Student: The target is a ribosomal protein/NADH dehydrogenase domain-containing protein from Umbelopsis, possibly just one domain of it. Its site combines a patch of helices with an exposed strand edge, and the binder is a nanobody.

Target sequence: MSTQKILSRLQSGLGAAKLSPNITKISVSLATKGKNECAGARHFIKEDLPGVQYNNPAVEYEIIKSPEAAVKPVLTVSFADQSTKTIDLARQQSSSICKQLLEIAA

Starting nanobody: EVQLVESGGGLVQAGGSLRLSCAASGRTDGVQAMGWFRQAPGKERTFVARIEFIVGITYYADSVKGRFTISRDNAKNTVYLQMNSLKPEDTAIYYCAADDNFYDSDEYNYWGQGTQVTVSS

Here is the predicted structure of the unmutated complex.
Amino acid sequence: MSTQKILSRLQSGLGAAKLSPNITKISVSLATKGKNECAGARHFIKEDLPGVQYNNPAVEYEIIKSPEAAVKPVLTVSFADQSTKTIDLARQQSSSICKQLLEIAA
Amino acid sequence: EVQLVESGGGLVQAGGSLRLSCAASGRTDGVQAMGWFRQAPGKERTFVARIEFIVGITYYADSVKGRFTISRDNAKNTVYLQMNSLKPEDTAIYYCAADDNFYDSDEYNYWGQGTQVTVSS
Repeated sequence: MSTQKILSRLQSGLGAAKLSPNITKISVSLATKGKNECAGARHFIKEDLPGVQYNNPAVEYEIIKSPEAAVKPVLTVSFADQSTKTIDLARQQSSSICKQLLEIAA
Repeated sequence: EVQLVESGGGLVQAGGSLRLSCAASGRTDGVQAMGWFRQAPGKERTFVARIEFIVGITYYADSVKGRFTISRDNAKNTVYLQMNSLKPEDTAIYYCAADDNFYDSDEYNYWGQGTQVTVSS
């Protein structure tokens, strides 16, 4: 994929929204192999999260990958007061994950 | 086309720290991400960390979460792996890899020669 196509996707996708300035970090953990319950989380990481980062560059973004099949997918949002909120990502579509992130981040 | 040279490996006691470096040279303008893999004796090469260049998203294996940090120096086409709280289980040859794909991939286009990290108890 060309750099131009990448930049276009980052500016116009579902993740192209401003997050609350209270948010300091977004972390996603998931199993990387064999589990359909993580498929939406993998799609979210590939298709939506880069747009979120591009439009909210002050927030730290990390992905934790596990070879263990039993690991359940979780999104964790960290706030400036050091509190966190988590979203269970199991068996969710990436659009639902993105919507929930944006609702927490309001 | 792209050459990757790792440095910073060595012998360290458990609980210690090391910083690995990977310098990329050649035709690096197409590189979208760089990462680290490791291979322990008798085991398959496994993922350790990745950093994407256009957006600064970082990826870590669960086994190194909270202990290892990948970072990049844009000015020098160099990525680093800061390894803290090292355990004997981290003993491996560490390979730098570079990828032309924007999205995370299991297939990296370029690989370094590797640097040995040995963690003694």

How should I read the results?

Tutor: Every structure and every effect on binding here is computed rather than measured. Numbering runs sequentially along each chain, without an antibody scheme. Each round is compared with the parent sequence, meaning the best design so far.

Student: Round 1 is G56→N, in CDR2. The glycine only grazes target Q53 and Y61. What happens?

Tutor: The swap outperforms the starting design in silico and is kept. N56 makes a backbone hydrogen bond with target Q53, which may help seat the loop against the helix.

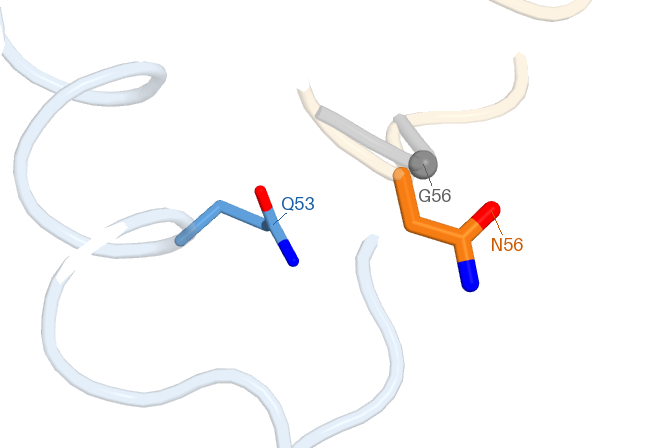
G56→N beside target Q53, with the old residue in gray, the new one in orange and the target in blue. Throughout, dashed lines are the polar contacts of just the one model drawn; a bond that most other predictions lack is treated as absent in the text.

Student: Round 2 is Y103→D, in CDR3. The tyrosine hydrogen-bonds to target R9 and rests against K46. How does aspartate fare?

Tutor: It underperforms in silico and is dropped. D103 finds no lasting partner. Binder F102 also leaves target P50, and binder D106 replaces D104 in the salt bridge to target K65. Nearby positive charges apparently don't guarantee a short acid a partner.

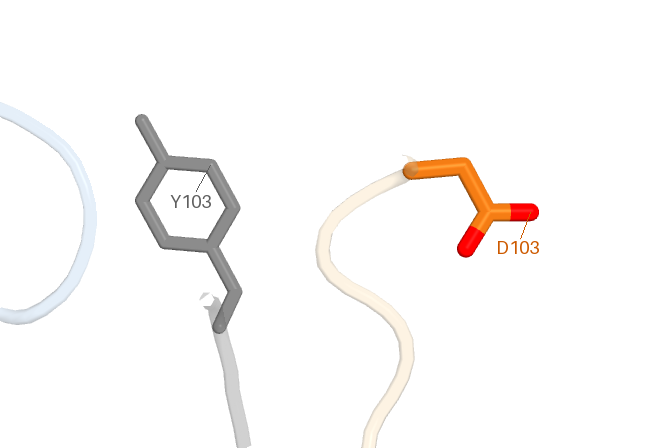
Y103→D, with the old binder overlaid on the new pose.

Student: Round 3 is T58→R, in CDR2. The threonine pairs backbone to backbone with target Y61 and I63, and has a further hydrogen bond to the Y61 backbone.

Tutor: Arginine is predicted to stabilize the complex and joins the parent sequence. The backbone pairing stays and the further bond goes, so direct contacts don't explain the gain. Longer-range attraction to target E60 and E62 is one possibility.

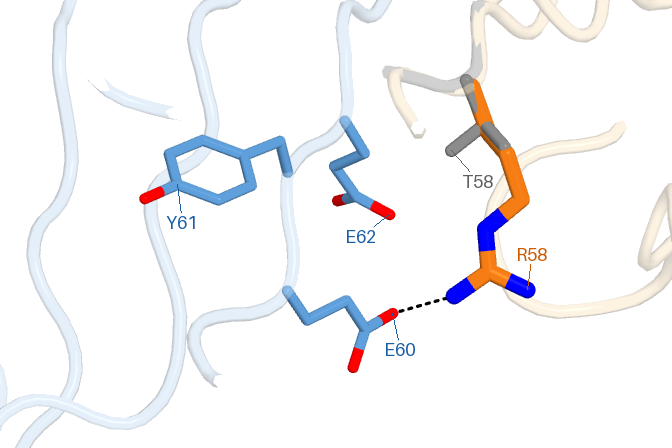
T58→R with target E60, Y61 and E62.

Student: Round 4 repeats Y103→D, now with R58 present. Here the tyrosine touches target M1 and K46 and hydrogen-bonds to R9.

Tutor: It underperforms the parent sequence in silico, so tyrosine stays. Aspartate again makes no steady contact, probably giving up the ring's packing for nothing in return.

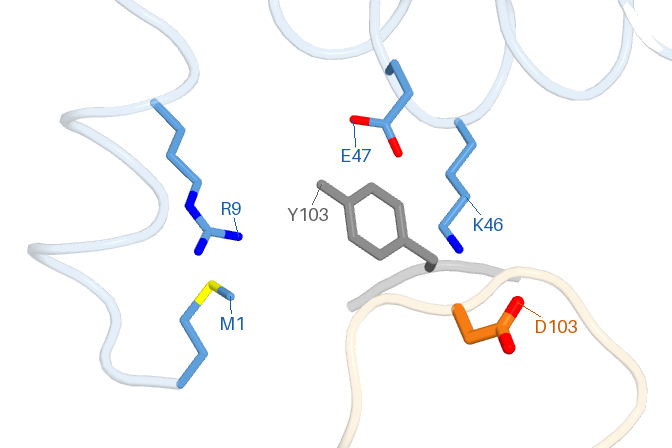
Y103→D with target M1, R9, K46 and E47.

Student: Round 5 is D29→S, at a CDR1 position with no persistent target contact. Does it matter?

Tutor: The two designs are level in silico, and D29 stays. Serine doesn't engage the target either, which suggests this position lies outside the interface.

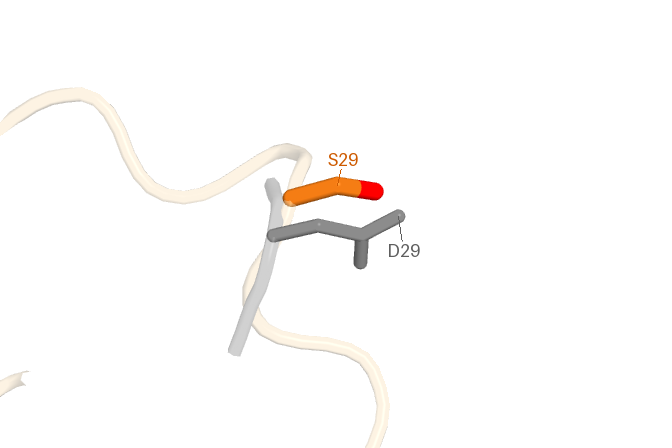
D29→S in the binder.

Student: Round 6 is Y103→R, replacing the ring that touches target M1, R9 and K46 with a long positive side chain.

Tutor: Predicted stability is about unchanged, and the swap isn't kept. R103 lies against target K46 and hydrogen-bonds to the backbones of I45 and K46. However, it sits near the positive target R9, and binder I57 loses contact with target P50. The gains and costs may cancel.

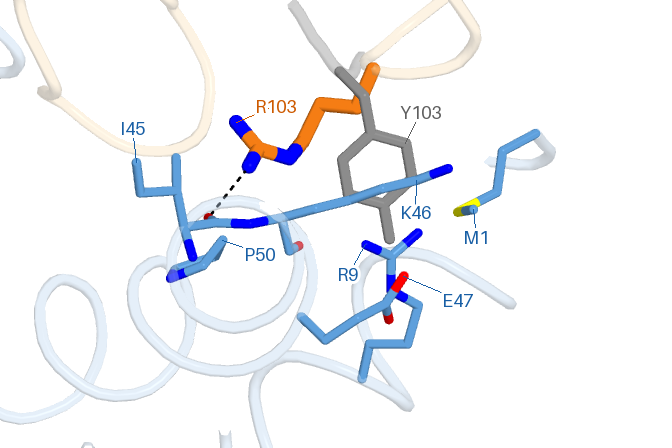
Y103→R with target M1, R9, I45, K46, E47 and P50.

Student: Round 7 combines I57→P and Y103→F. In CDR2, I57 nestles among target L49, P50, Q53, Y61 and I63, while Y103 still meets target M1, R9 and K46.

Tutor: The pair is predicted to destabilize the complex greatly and is discarded. No reliable pose emerges. Proline could distort the backbone beside the paired strand, and phenylalanine lacks tyrosine's hydrogen-bonding hydroxyl, but their effects can't be separated.

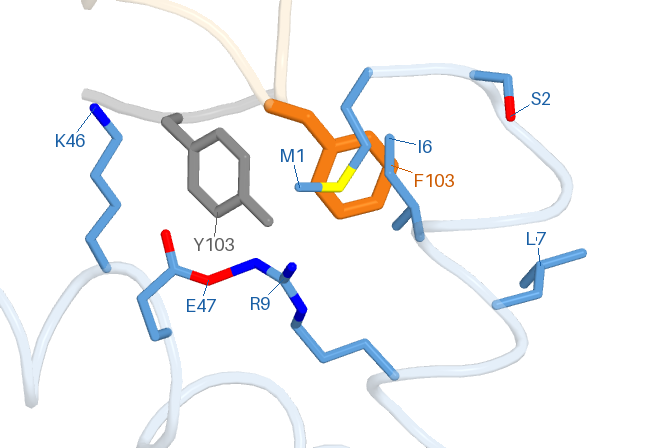
Y103→F, with the variant overlaid on the earlier pose, beside target M1, S2, I6, L7, R9, K46 and E47.

Student: Round 8 is V55→Y. This CDR2 valine sits against target L10, P50 and Q53. What does a larger residue do?

Tutor: It underperforms by a wide margin in silico, so valine stays. The binder can no longer be placed with confidence. A plausible reading is that this spot between the helices fits a small branched group but not a tyrosine ring.

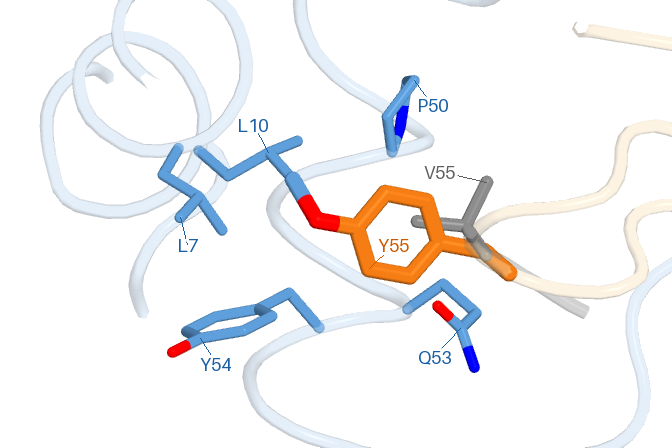
V55→Y with target L7, L10, P50, Q53 and Y54.

Student: Round 9 pairs E52→Q with Y103→D. E52, in CDR2, has no steady target contact, and Y103 touches target M1, R9 and K46.

Tutor: Together they outperform the parent sequence in silico, and both carry forward. D103 now forms a salt bridge with target R9 and leans on K46. Binder F102 gains contact with target R9, while binder Y59 loses target I45.

Q52 doesn't engage the target, yet it is the only difference from round 4. Perhaps removing a negative charge from the binder lets its acidic CDR3 settle differently. E52→Q isn't tried alone, so we can't tell whether it would help without D103.

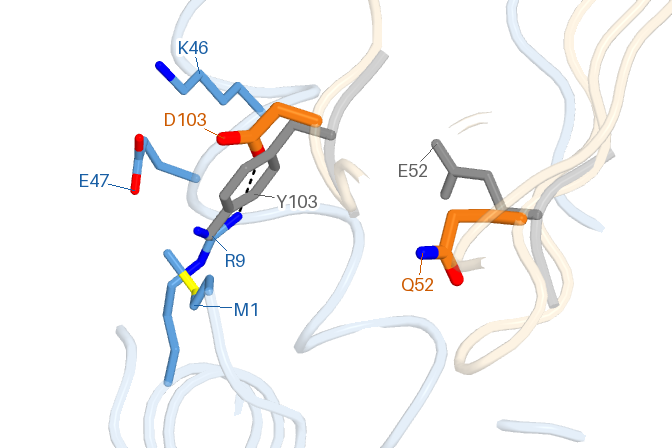
Y103→D and E52→Q with target M1, R9, K46 and E47.

Student: Round 10 combines R58→N and F102→Y. R58 pairs with the backbone of target Y61 and I63, and F102, in CDR3, covers target I6, R9 and P50.

Tutor: This combination is predicted to destabilize the complex, and neither swap is kept. N58 preserves the backbone pairing. Y102 holds target I6 and P50 but loses R9, while binder D103 gains a salt bridge to target K46. The cost could come from the lost positive charge, the added hydroxyl or both.

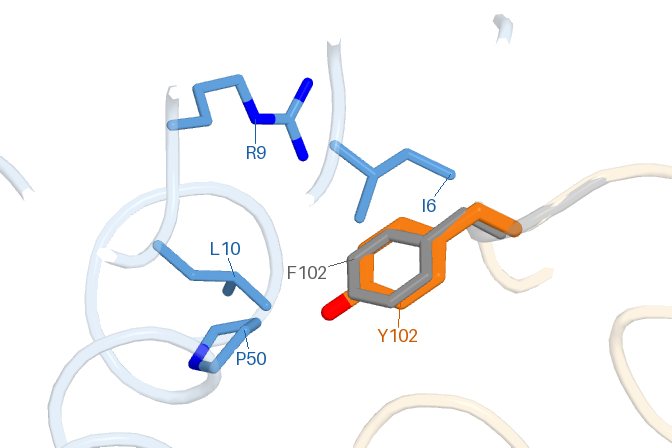
F102→Y with target I6, R9, L10 and P50.

Student: Round 11 is D104→E, lengthening the CDR3 acid that forms a salt bridge with target K65.

Tutor: It performs about the same in silico, so D104 remains. Glutamate keeps the bridge and also packs against target K65, while binder Y59 loses its contact with that lysine. The charge seems to matter more than the exact length.

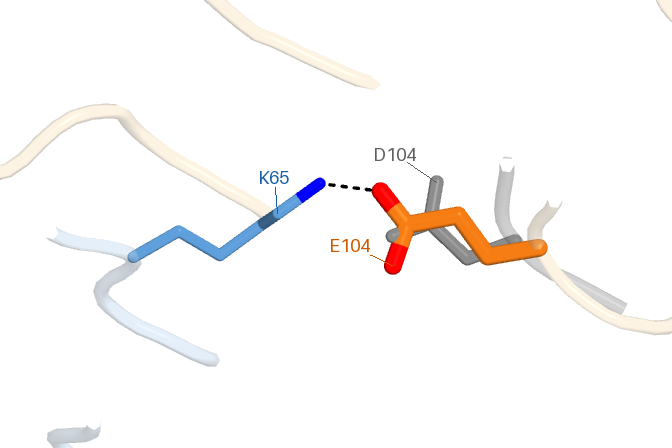
D104→E with target K65.

Student: Round 12 is I54→W. This CDR2 isoleucine touches target I6. How does tryptophan compare?

Tutor: It underperforms in silico and is set aside. W54 reaches target T3 and L7 as well as I6, so the contacts don't explain the loss. The bulky ring may sit awkwardly, and touching more of the target need not mean fitting it better.

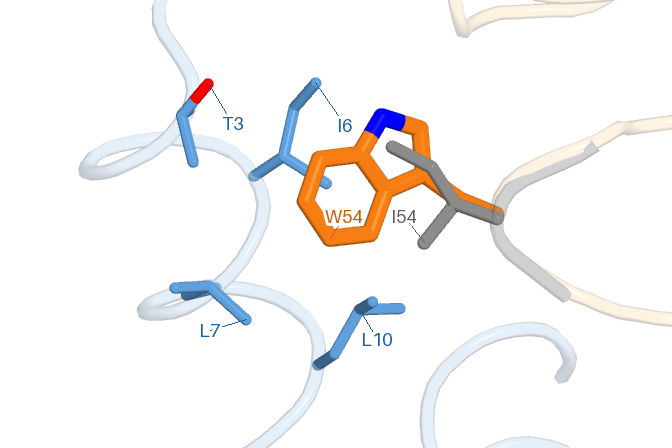
I54→W with target T3, I6, L7 and L10.

Student: Round 13 is Y59→G, removing a CDR2 ring that lies across target I63 and K65.

Tutor: Removing it is predicted to destabilize the complex, and tyrosine stays. Glycine only brushes target I63. Lost packing is the likely cause, perhaps along with a more flexible strand.

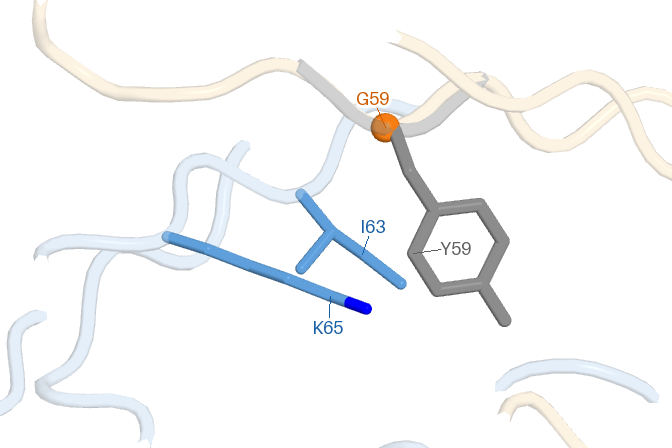
Y59→G with target I63 and K65.

Student: Round 14 is Y59→H, at that same contact with target I63 and K65.

Tutor: Histidine roughly matches the parent sequence in silico and isn't adopted. It lies against both target residues, suggesting that a smaller flat ring can do the job without tyrosine's hydroxyl.

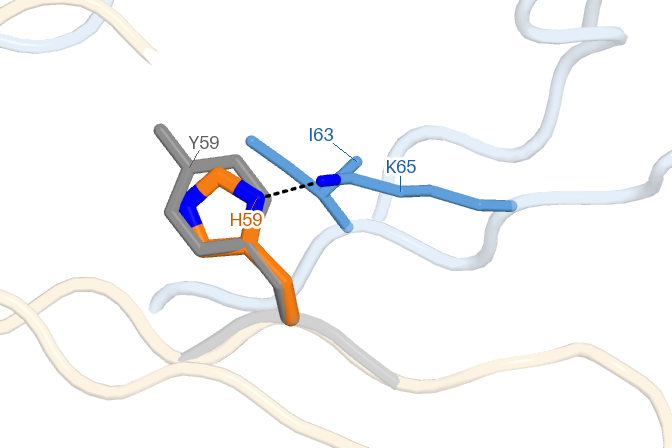
Y59→H with target I63 and K65.

Student: Round 15 is Y59→R. What happens when arginine replaces the ring on target I63 and K65?

Tutor: The prediction is a strongly destabilized complex, so the swap is dropped. Arginine still touches both residues, but brings a positive charge close to target K65. That lysine loses its packing with binder F47 and its salt bridge with binder D104. Repulsion probably disrupts the whole cluster.

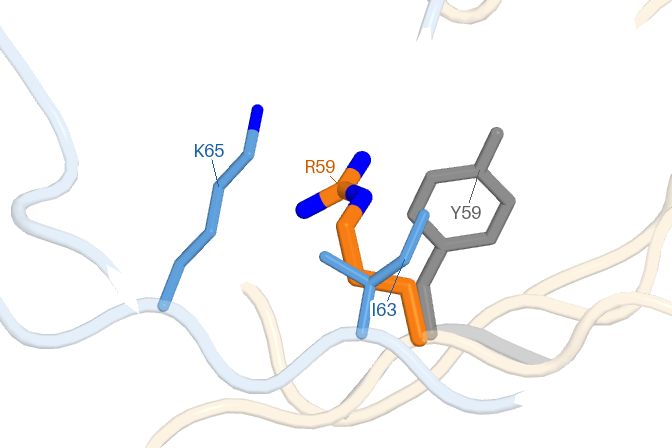
Y59→R with target I63 and K65.

Student: Round 16 is R58→T, restoring the starting residue where arginine pairs with the backbone of target Y61 and I63.

Tutor: The reversal underperforms heavily in silico, and arginine stays. Threonine keeps the pairing and regains its extra hydrogen bond to the target Y61 backbone. As in round 3, direct contacts don't account for the result, and charge may.

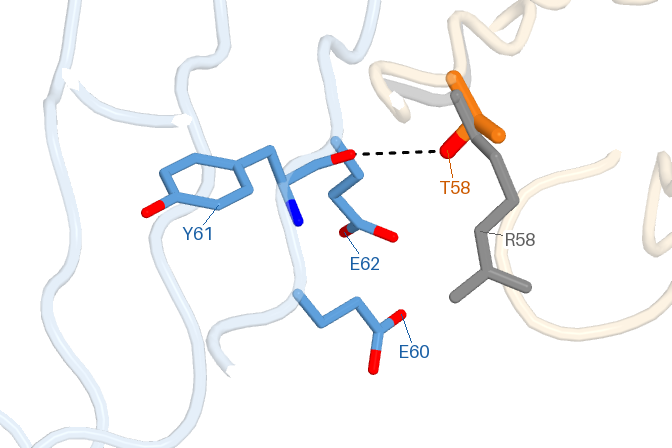
R58→T with target E60, Y61 and E62.

Student: Round 17 is R58→S, a smaller polar residue at that pairing with target Y61 and I63.

Tutor: Serine is predicted to destabilize the complex markedly and isn't kept. The backbone bonds persist, although binder F102 loses target R9. Since serine is unbranched, threonine's branching is an unlikely explanation for round 16. Both lack arginine's reach and charge beside an acidic stretch of the target.

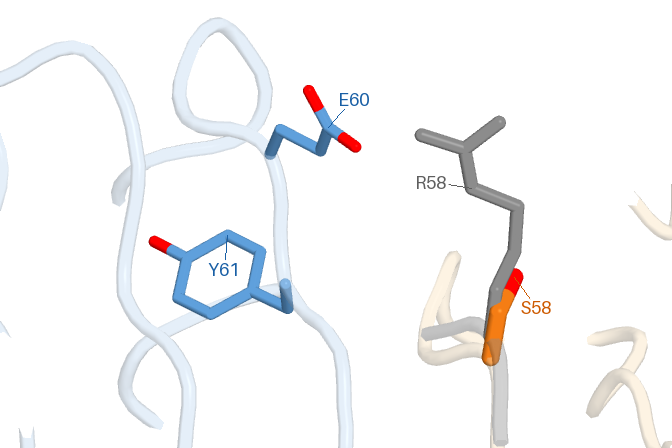
R58→S with target E60 and Y61.

Student: Round 18 is Y59→K, putting lysine where the ring meets target I63 and K65.

Tutor: It underperforms severely in silico, leaving the parent sequence unchanged. There is no dependable pose to inspect, but repulsion from target K65 would fit both this result and the arginine one.

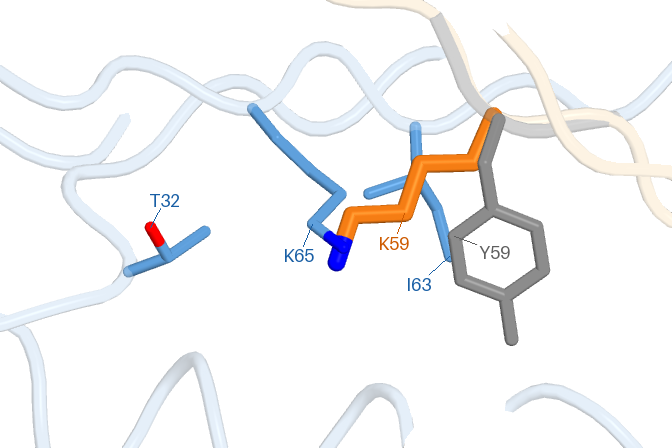
Y59→K, with the variant overlaid on the earlier pose, beside target T32, I63 and K65.

Student: Round 19 is I57→W. The isoleucine contacts target L49, P50, Q53, Y61 and I63. What does tryptophan do there?

Tutor: It is predicted to destabilize the complex substantially, so isoleucine stays. W57 keeps those neighbors except target P50. Binder V55 also loses P50, while gaining a backbone hydrogen bond with target Q53. The large ring probably shifts CDR2 out of its close fit against the helix.

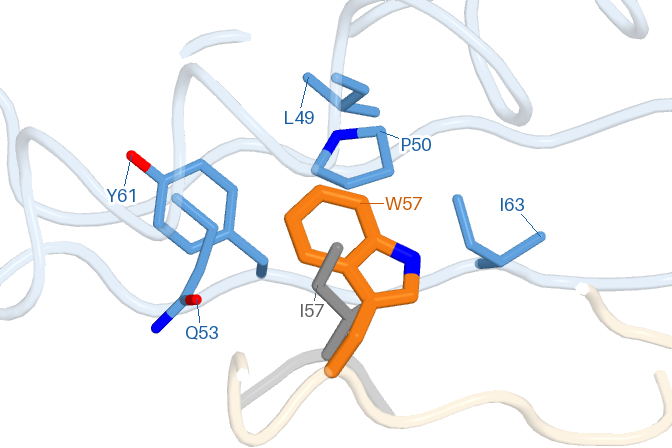
I57→W with target L49, P50, Q53, Y61 and I63.

Student: Which design is best overall?

Tutor: The one from round 9, carrying E52→Q, G56→N, T58→R and Y103→D. It far outperforms the starting nanobody in silico, and its interface is modelled with confidence.

Final nanobody: EVQLVESGGGLVQAGGSLRLSCAASGRTDGVQAMGWFRQAPGKERTFVARIQFIVNIRYYADSVKGRFTISRDNAKNTVYLQMNSLKPEDTAIYYCAADDNFDDSDEYNYWGQGTQVTVSS

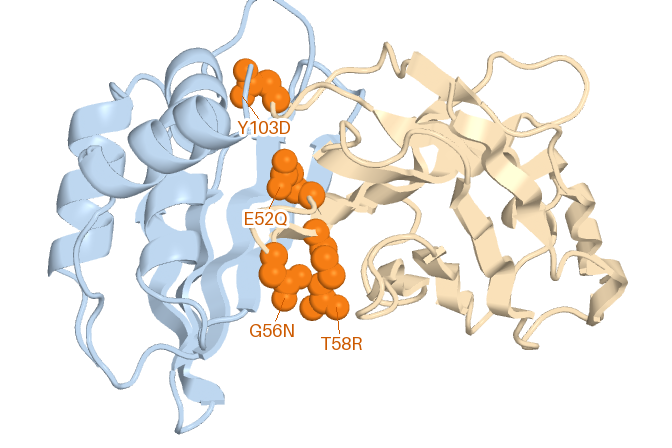
The whole final complex, with the target in pale blue, the binder in pale orange and the side chains that differ from the start as orange spheres.

Student: So what does this target want from a binder?

Tutor: The predictions favor a binder that pairs with the target's strand edge, using the backbones of binder R58, Y60 and D62 against target Y61, I63 and K65. Arginine is preferred at binder position 58, possibly for its charge, and asparagine over glycine at 56. Compact hydrophobic side chains at binder 54, 55 and 57 suit the helical patch, with F102 alongside.

Around target K65, the favored arrangement is a flat, neutral ring at binder 59, either tyrosine or histidine, together with framework F47 and either acid at 104. Aspartate at binder 103 can pair with target R9, but is favored only in the company of Q52.

The predictions argue against large aromatic residues at binder 54, 55 and 57, threonine or serine at 58, and glycine or, especially, a positive charge at 59.